# An antibody against the N-terminal domain of DsbD

The surface this antibody Fv covered was a patchwork of hydrophobic strands and charged side chains, on the DsbD N-terminal domain-containing protein of an Alphaproteobacteria bacterium. Every structure and outcome we will discuss was computed rather than measured.

The target: MRLILLCLLLWSPPTLAASESSAWQRHEAVSARLITTATTIAVELKLADGWHTYWREPGASGIAPEFTYTTSPNIEIGAVVYPPPIFVDDGSGGYYGYEGGVIFQSPLHRLNAGAGHIGLSLFIGVCRDLCVPVQFDWQVDISAITR

The starting antibody: VH: QVQLQQSDAELVKPGASVKISCKASGYTFTDEYMHWAKQKPEQGLEWIGYIDPENGETKYNEKFKGKATLTADKSSSTAYMQLNSLTSEDSAVYFCKRLSFDHWGQGTTLTVSS VL: DIQMTQSPASLSVSVGETVTITCRASENIRLFFAWYQQKQGKSPQLLVYAVKMLADGVPSRFSGSGSGTQYSLKINSLQSEDFGSYYCQHFKNGVETFGGGTRLEIK

Predicted structure:
């Protein structure tokens, strides 16, 4: 006599946060876009094969990313959250960074329900044998909350 | 080893067109833009524009819009620049180049002579 | 459109002297800046990238500096092989702008 215990869990699907993404900007071997939600702003990077970029503390041979935000008064942006980097021993002290793709995410705080604006200038180094400095610029409108 | 091999020097008459080639080897052709520059004797370098060999997108210096047309052939790893309606002001050395690694083609001398 | 004003246009100097070449941008250009050397009849070669980083194989007598709108290339103890033309370059998102050049001549 086999006993089958059926646990019926009411599965409520998680409410997906609405997100908007910018168009991809390409600069040589790197592409970048902005992804915004109600509570976050993120930069997604895509790197061509063999190319890398850097962590906030890149080591002796790297170029740290620089995020510069300009916001309307009702918007505040928190510190960038860097994903765990890889370490690469390149024979000259090594570096901490990323290959393939990486997402840099920051908290987005709205001080009121009104419409807002975010400007972002991102400076990075991208490297294969030589390092090339690259700058991306975005201007993003944030819609008012209407509920 | 990276190499950008340009086509041979050209001697052409005013009003003609010319197509300069730049064959890339030693790297993945679609990984970065191909840039073009003009250098007249005793004058500086002028940026003409770039092509993205992945998708064919171009950007031109305003001065060269209508003068230069950039194309790329992924299958042969070759970029091309066509110059139209040639005048003596187009007589120059033309370079293809890439940004990282800093590699320039050897240059192609164009002489427009009446 | 960004403008790059390079000076001097030409310079006559002797071996062993120290030379400074300057480049002024019409607006802030951050670190998107490079210096090139060109020998007669040759293609330009990168000397300095990202303002101050020496390209591979470039002698330590070359140094780059600057910020904002003012940039310099310094050549200490000039050697005979250093004569030629020098160009500054700004680049951003694939768009390149060259300075007018500096012709460095012996004597």
């Amino acid at each position: 006599m086999r006993l089958i215990l059926l646990c019926l869990l009411l599965w409520s699907p998680p409410t997906l946060a609405a997100s908007e993404s910018s168009a991809w900007q390409r600069h040589e071997a790197v592409s970048a876009r902005l992804i915004t939600t109600a509570t976050t702003i993120a930069v997604e990077l895509k790197l061509a094969d063999g190319w890398h970029t850097y962590w906030r503390e890149p080591g002796a041979s790297g170029i740290a990313p620089e995020f510069t935000y300009t916001t309307s008064p009702n918007i505040e942006i928190g510190a960038v959250v860097y994903p765990p980097p890889i370490f690469v021993d390149d024979g000259s002290g090594g570096y901490y960074g990323y290959e393939g793709g990486v997402i840099f995410q920051s908290p987005l705080h709205r001080l009121n329900a009104g419409a807002g604006h975010i400007g972002l200038s991102l400076f990075i180094g991208v490297c294969r044998d030589l390092c090339v400095p690259v700058q991306f610029d975005w201007q993003v409108d944030i819609s008012a909350i209407t509920r | 080893q990276v190499q950008l091999q340009q086509s041979d020097a050209e001697l052409v008459k005013p009003g003609a067109s010319v197509k300069i080639s730049c064959k890339a080897s030693g790297y993945t052709f679609t990984d970065e833009y191909m840039h073009w520059a003009k250098q007249k004797p005793e004058q500086g370098l002028e940026w003409i524009g770039y092509i993205d060999p992945e998708n064919g997108e171009t950007k031109y210096n305003e001065k060269f819009k209508g003068k230069a047309t950039l194309t790329a052939d992924k299958s042969s790893s070759t970029a091309y620049m066509q110059l139209n309606s040639l005048t003596s002001e187009d007589s120059a050395v033309y370079f293809c180049k890439r940004l990282s690694f800093d590699h320039w083609g050897q240059g192609t001398t164009l002489t427009v002579s009446s | 459109d960004i403008q790059m004003t390079q000076s001097p246009a030409s310079l006559s100097v002797s071996v062993g002297e120290t030379v400074t070449i300057t480049c002024r941008a019409s607006e802030n250009i951050r670190l998107f800046f490079a210096w090139y050397q060109q020998k007669q009849g040759k293609s330009p070669q990168l000397l300095v990238y990202a303002v101050k980083m020496l390209a591979d194989g470039v002698p330590s007598r070359f140094s780059g500096s600057g910020s904002g709108t003012q940039y310099s290339l310094k050549i200490n103890s000039l050697q005979s092989e250093d004569f030629g033309s020098y160009y500054c370059q700004h680049f951003k998102n694939g768009v390149e702008t060259f300075g007018g050049g500096t012709r460095l001549e012996i004597k």

HC and LC mark the antibody's heavy and light chains, each numbered sequentially; unmarked residues belong to the target. Initially, HC covered Arg26, Glu28 and Trp51, while LC lay across Phe123 and the stretch from Leu130 to Gln135. Each round mutated the best design so far, the incumbent.

## CDR-H3 and the light-chain loops

We began with HC Ser100Asp + LC Val95Thr, for which computed binding was about unaltered. In CDR-H3, serine had rested against Trp51; aspartate instead sat near the similarly charged Asp129. LC position 95 made no lasting contact either way. The starting design stayed.

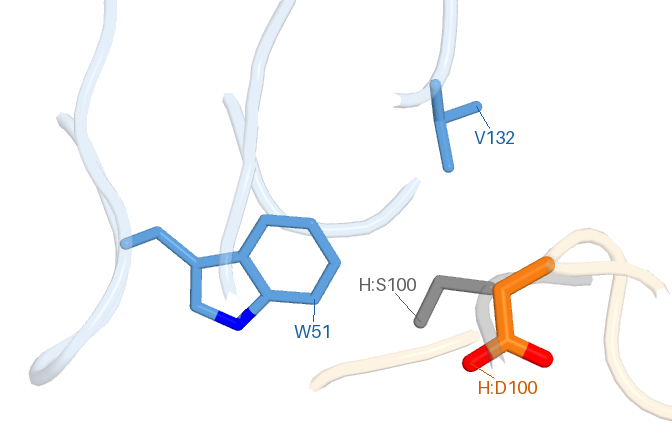
HC Ser100Asp near Trp51 and Val132, with the old side chain gray, the new one orange and target residues blue. In every panel, a dashed line is a polar contact in that particular model; a bond that most other predictions lack is treated as absent in the text.

With LC Met53Lys + LC Lys92Pro, the model suggested better binding. Neither original residue had a steady contact. Now the CDR-L2 lysine formed a salt bridge with Asp90, and the CDR-L3 proline grazed Pro133. The pose shifted, bringing CDR-L1 onto Ile63. This pair became the incumbent, though the round could not divide the credit.

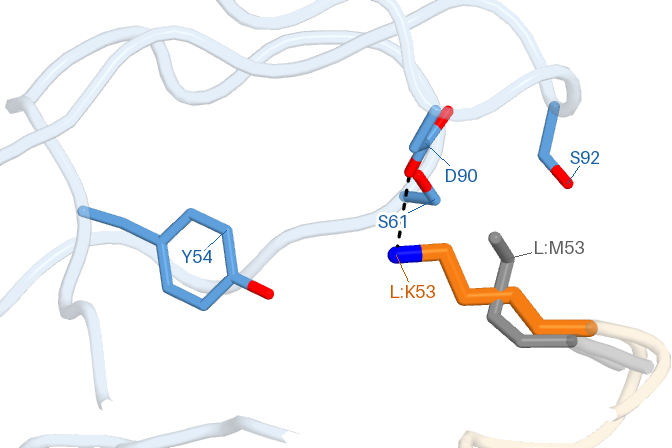
LC Met53Lys near Ser61 and Asp90, with the old binder overlaid on the new pose.

The HC Leu99Asp variant suffered a large loss of predicted affinity and was dropped. Leucine had nestled against Glu28, Trp51, Leu130 and Val132; with aspartate, no reliable pose emerged. A carboxylate probably suited neither the greasy surroundings nor the neighbouring Glu28.

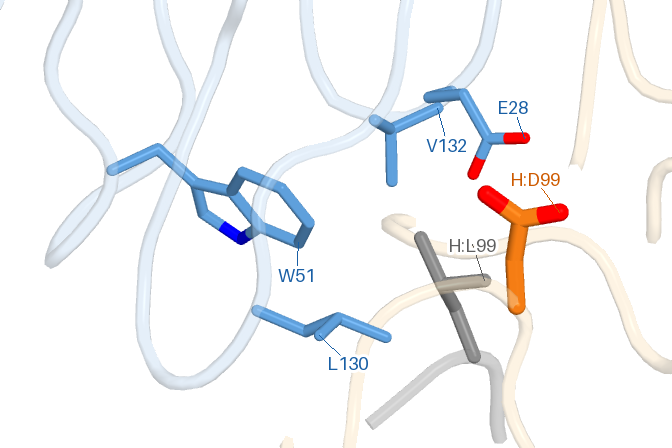
HC Leu99Asp amid Glu28, Trp51, Leu130 and Val132.

Given HC Glu32Trp + HC Ser100Ile, the antibody was expected to bind far less strongly. The CDR-H1 glutamate had paired with Arg128, and the serine had hydrogen-bonded to Asp129. Neither hydrophobic replacement could do those jobs, but the pose was too uncertain to interpret. The incumbent stood.

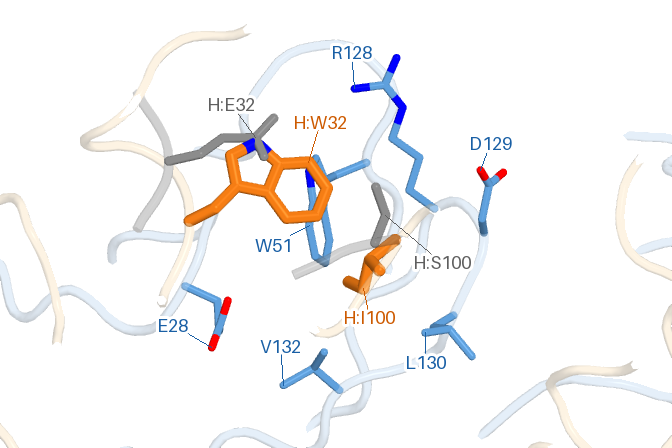
HC Glu32Trp + HC Ser100Ile, with Trp51, Arg128 and Asp129.

For HC Ser100Arg + LC Phe32Tyr, computed binding was also much weaker, and neither was kept. In CDR-L1, phenylalanine had fitted among Ile63, Phe123, Gly125 and Cys131 through Pro133. A hydroxyl might have been unwelcome there, or arginine too large for serine's place beside Asp129; no trustworthy pose was available to help decide.

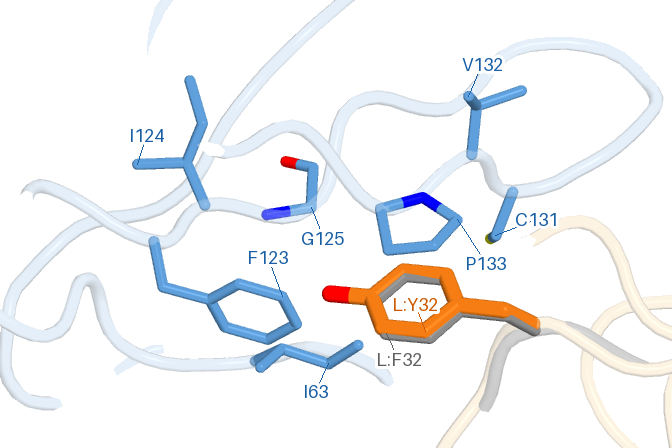
LC Phe32Tyr among Ile63, Phe123, Gly125 and Pro133.

## Glu28 and the Arg128 loop

With HC Tyr33Ser, predicted binding worsened, so tyrosine stayed. Its ring, in CDR-H1, had lain against His27 and Glu28. Serine hydrogen-bonded to Glu28, but the pose moved and HC His35 lost its own bond to that residue. The new polar contact apparently could not replace the ring's packing.

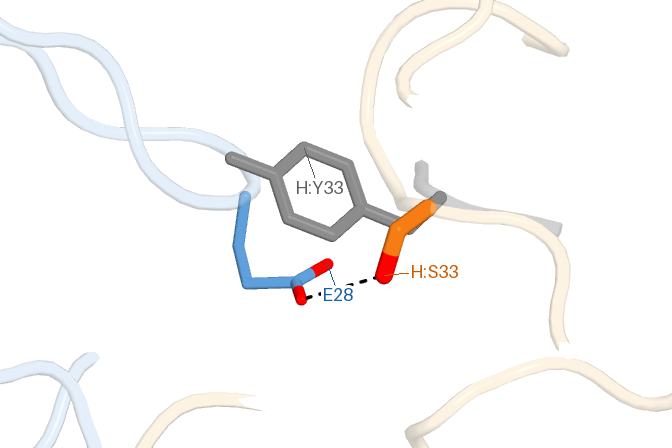
HC Tyr33Ser beside Glu28, with the old binder overlaid on the new pose.

The HC Phe101Pro variant gained predicted affinity and became the incumbent. Phenylalanine had only brushed Leu130, proline only brushed Arg128 and Asp129, and HC Leu99 lost contact with Val132. These contacts did not explain the gain; perhaps proline favoured a useful CDR-H3 shape.

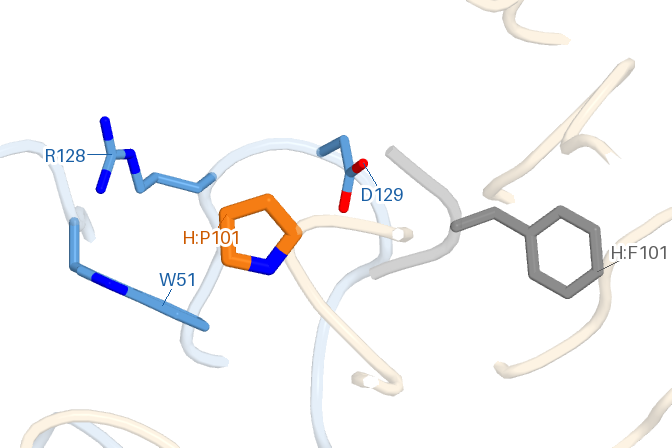
HC Phe101Pro near Arg128 and Asp129, with the old binder overlaid on the new pose.

When HC Ser100Asp was tried alone on this background, the antibody was expected to bind far more strongly. Serine had contacted Trp51 and Asp129. Aspartate, though close to Asp129's negative charge, formed a salt bridge with Arg128 and hydrogen bonds to the backbone of Asp129 and Leu130. Elsewhere, LC Asn93 engaged His27, Pro133 and Gln135, while LC Lys53 released Asp90.

This became the incumbent. Why the contrast with the first round? Possibly the intervening mutations had positioned the carboxylate to grip the loop.

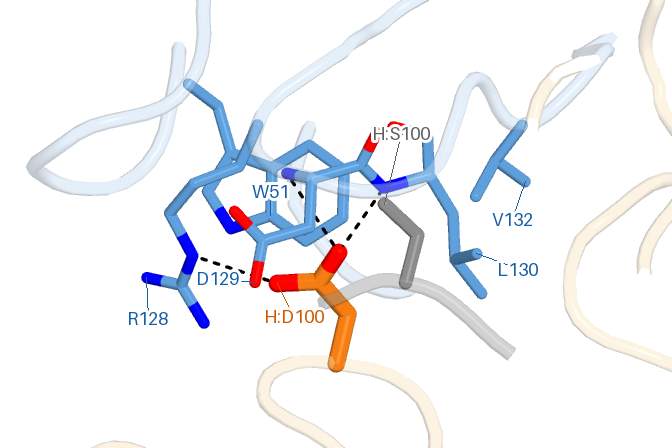
HC Ser100Asp with Trp51, Arg128, Asp129 and Leu130.

## Across both chains

For LC Arg30Lys + LC Phe91Tyr, computed binding was much weaker, and the incumbent stayed. Lysine preserved the salt bridge to Glu66 but lacked arginine's packing on Phe123. In CDR-L3, tyrosine hydrogen-bonded to the Cys131 backbone but gave up phenylalanine's contacts with Leu130 and Val132. Either loss of packing could have mattered.

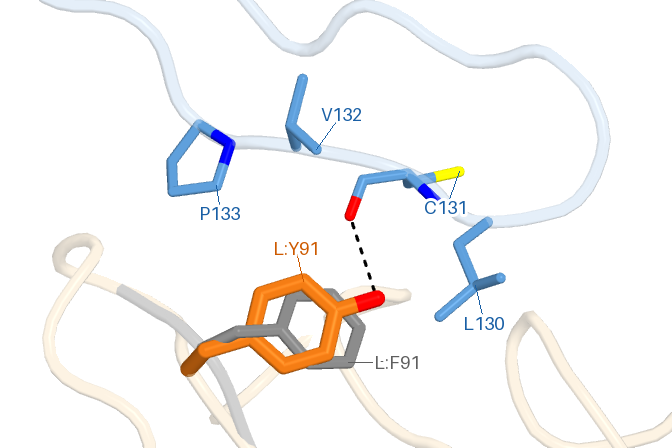
LC Phe91Tyr beside Leu130 through Pro133, with the old binder overlaid on the new pose.

With HC Asp100Ser + LC Lys53Phe, the model suggested far poorer binding. The pose shifted, and serine merely skimmed Leu130 and Val132, without aspartate's salt bridge or hydrogen bonds. Phenylalanine grazed Ser61, replacing a lysine that had no stable partner. Losing aspartate was the likelier cause; both mutations were discarded.

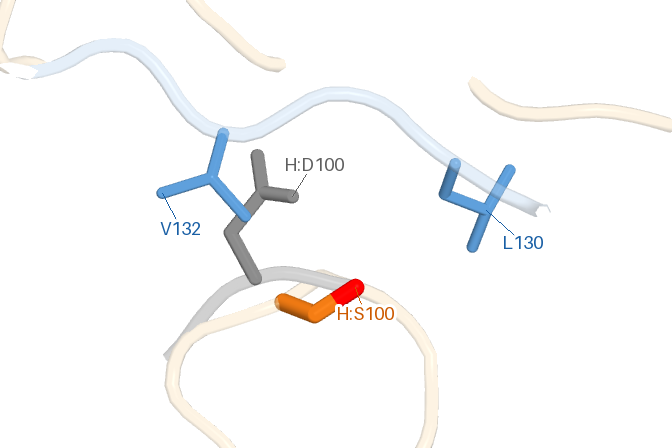
HC Asp100Ser near Leu130 and Val132, with the old binder overlaid on the new pose.

The HC Tyr33Thr variant lost predicted affinity and was set aside. Threonine touched and hydrogen-bonded to Glu28 but, like serine, missed His27. Again, a small hydroxyl-bearing residue seemed a poor substitute for the ring.

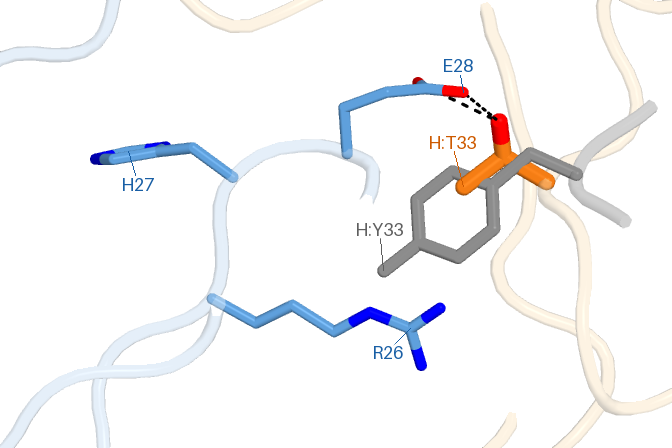
HC Tyr33Thr beside Arg26, His27 and Glu28.

Carrying HC Tyr33Trp + HC Leu99Ala, the antibody was expected to bind much less strongly. Tryptophan preserved the packing on His27 and Glu28, whereas alanine scarcely reached Leu130 and lost Glu28. LC Asn93 also disengaged. Shortening leucine may have left a gap, although tryptophan's bulk could have contributed. Neither was retained.

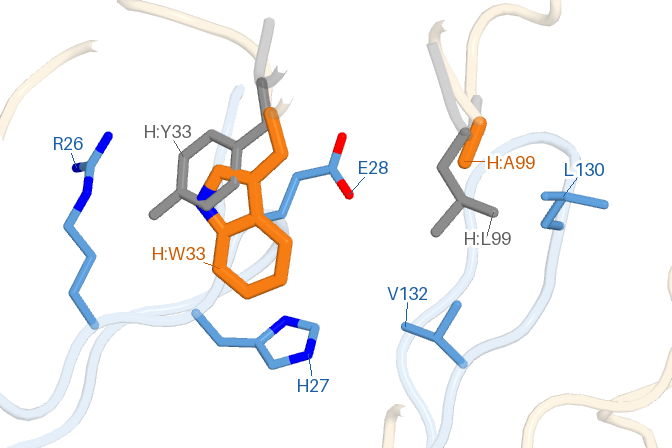
HC Tyr33Trp + HC Leu99Ala, with His27, Glu28 and Leu130.

For HC Glu57Trp + HC Leu99Tyr, computed binding fell steeply, leaving the incumbent in place. The pair removed a CDR-H2 salt bridge to Arg26 and put a large ring where leucine had met Glu28 and Leu130. Crowding was conceivable, but no dependable pose emerged.

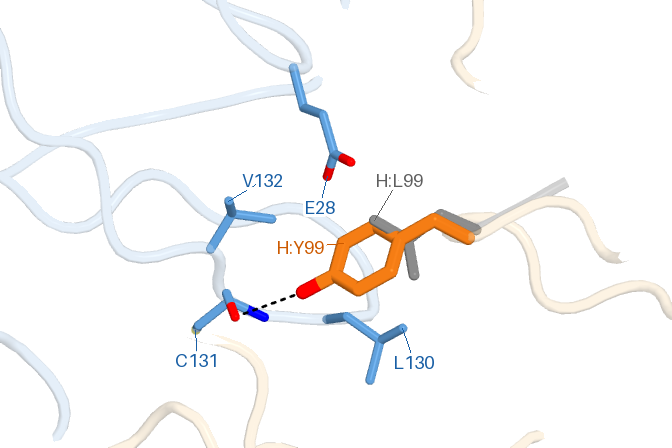
HC Leu99Tyr near Glu28, Leu130 and Val132.

With LC Phe32Trp + LC Pro92Trp, modelled binding was far worse, and both were rejected. Tryptophan at LC position 32 kept phenylalanine's partners, and the other reached Phe123 as well as Pro133. However, neighbouring LC Arg30, LC Leu31 and LC Asn93 all lost packing, suggesting that the added bulk displaced them.

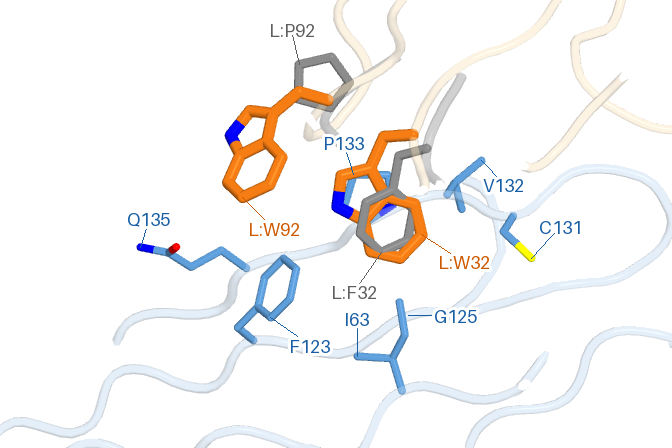
LC Phe32Trp + LC Pro92Trp, with Ile63, Phe123 and Pro133.

## Around Asp129 and Pro133

The HC Asp31Glu + LC Tyr49Lys variant gained predicted affinity and became the incumbent. The framework tyrosine had leaned on Asp129 and Leu130; lysine gave up Leu130 but formed a salt bridge with Asp129. In CDR-H1, aspartate had lacked a steady contact, and glutamate only approached the like-charged Asp49. The salt bridge was the more plausible benefit, though it was never tested separately.

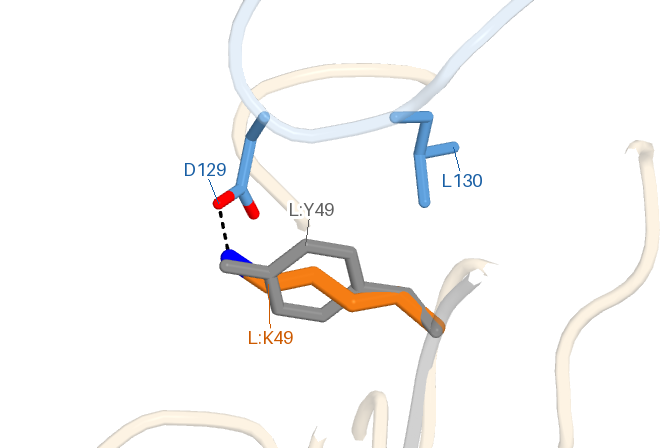
LC Tyr49Lys beside Asp129 and Leu130.

Given HC Tyr33Phe + HC Asp100Ser, the antibody was expected to bind far less strongly, so the incumbent stayed. Phenylalanine packed on His27 and Glu28 as tyrosine had. Serine still hydrogen-bonded to Arg128 and Asp129, but lost the salt bridge and the hold on Leu130. This again pointed to aspartate, without clearing phenylalanine.

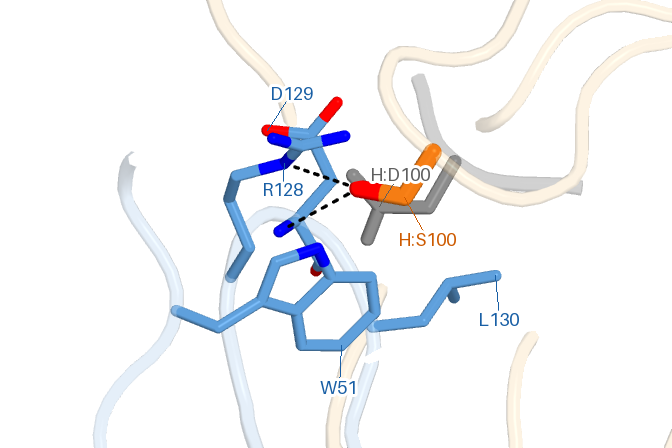
HC Asp100Ser with Trp51, Arg128, Asp129 and Leu130.

For LC Pro92Lys, computed binding was much weaker, and proline was kept. Lysine actually packed against Pro133, which proline had only grazed, but LC Phe91 lost Leu130 and Pro133, and LC Leu31 lost Cys131. Proline probably worked indirectly, holding CDR-L3 so that its neighbours could pack.

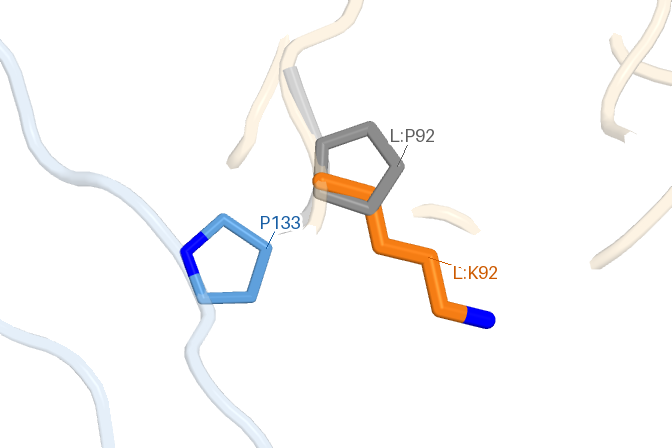
LC Pro92Lys beside Pro133.

## The whole interface

The best design carried HC Asp31Glu + HC Ser100Asp + HC Phe101Pro + LC Tyr49Lys + LC Met53Lys + LC Lys92Pro. It had a confidently modelled interface and was predicted to bind far better than the start.

Its sequence: VH: QVQLQQSDAELVKPGASVKISCKASGYTFTEEYMHWAKQKPEQGLEWIGYIDPENGETKYNEKFKGKATLTADKSSSTAYMQLNSLTSEDSAVYFCKRLDPDHWGQGTTLTVSS VL: DIQMTQSPASLSVSVGETVTITCRASENIRLFFAWYQQKQGKSPQLLVKAVKKLADGVPSRFSGSGSGTQYSLKINSLQSEDFGSYYCQHFPNGVETFGGGTRLEIK

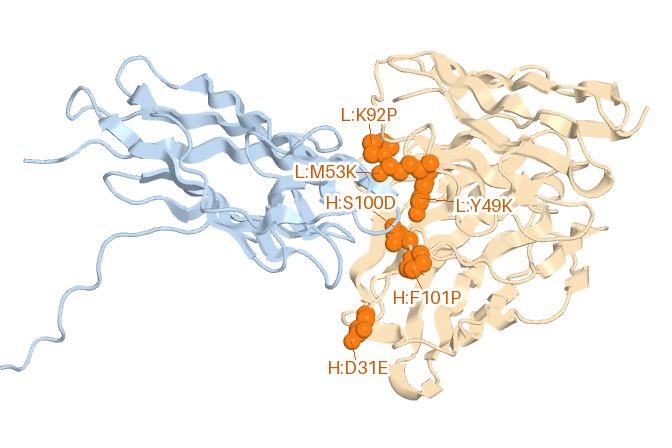
The final complex, with the target pale blue, the antibody pale orange and side chains that differ from the start as orange spheres.

So what did this target want? At the Arg128 loop, the predictions favoured aspartate at HC position 100, in the right surroundings, to engage both arginine and backbone. Lysine at LC position 49 plausibly helped by pairing with Asp129.

On the hydrophobic surface, they favoured HC Leu99 against Leu130, with LC Phe32 and LC Phe91 covering the patch from Phe123 to Pro133. HC Tyr33 supplied a ring for His27 and Glu28, and LC Arg30 bridged to Glu66. Prolines at HC position 101 and LC position 92 were preferred despite minimal contact, perhaps for loop shape.

The predictions argued against an acid at HC position 99, small polar residues at HC position 33 and lysine at LC position 92. Less certainly, because those mutations came in pairs, they discouraged resizing HC Leu99 or enlarging the light-chain phenylalanines.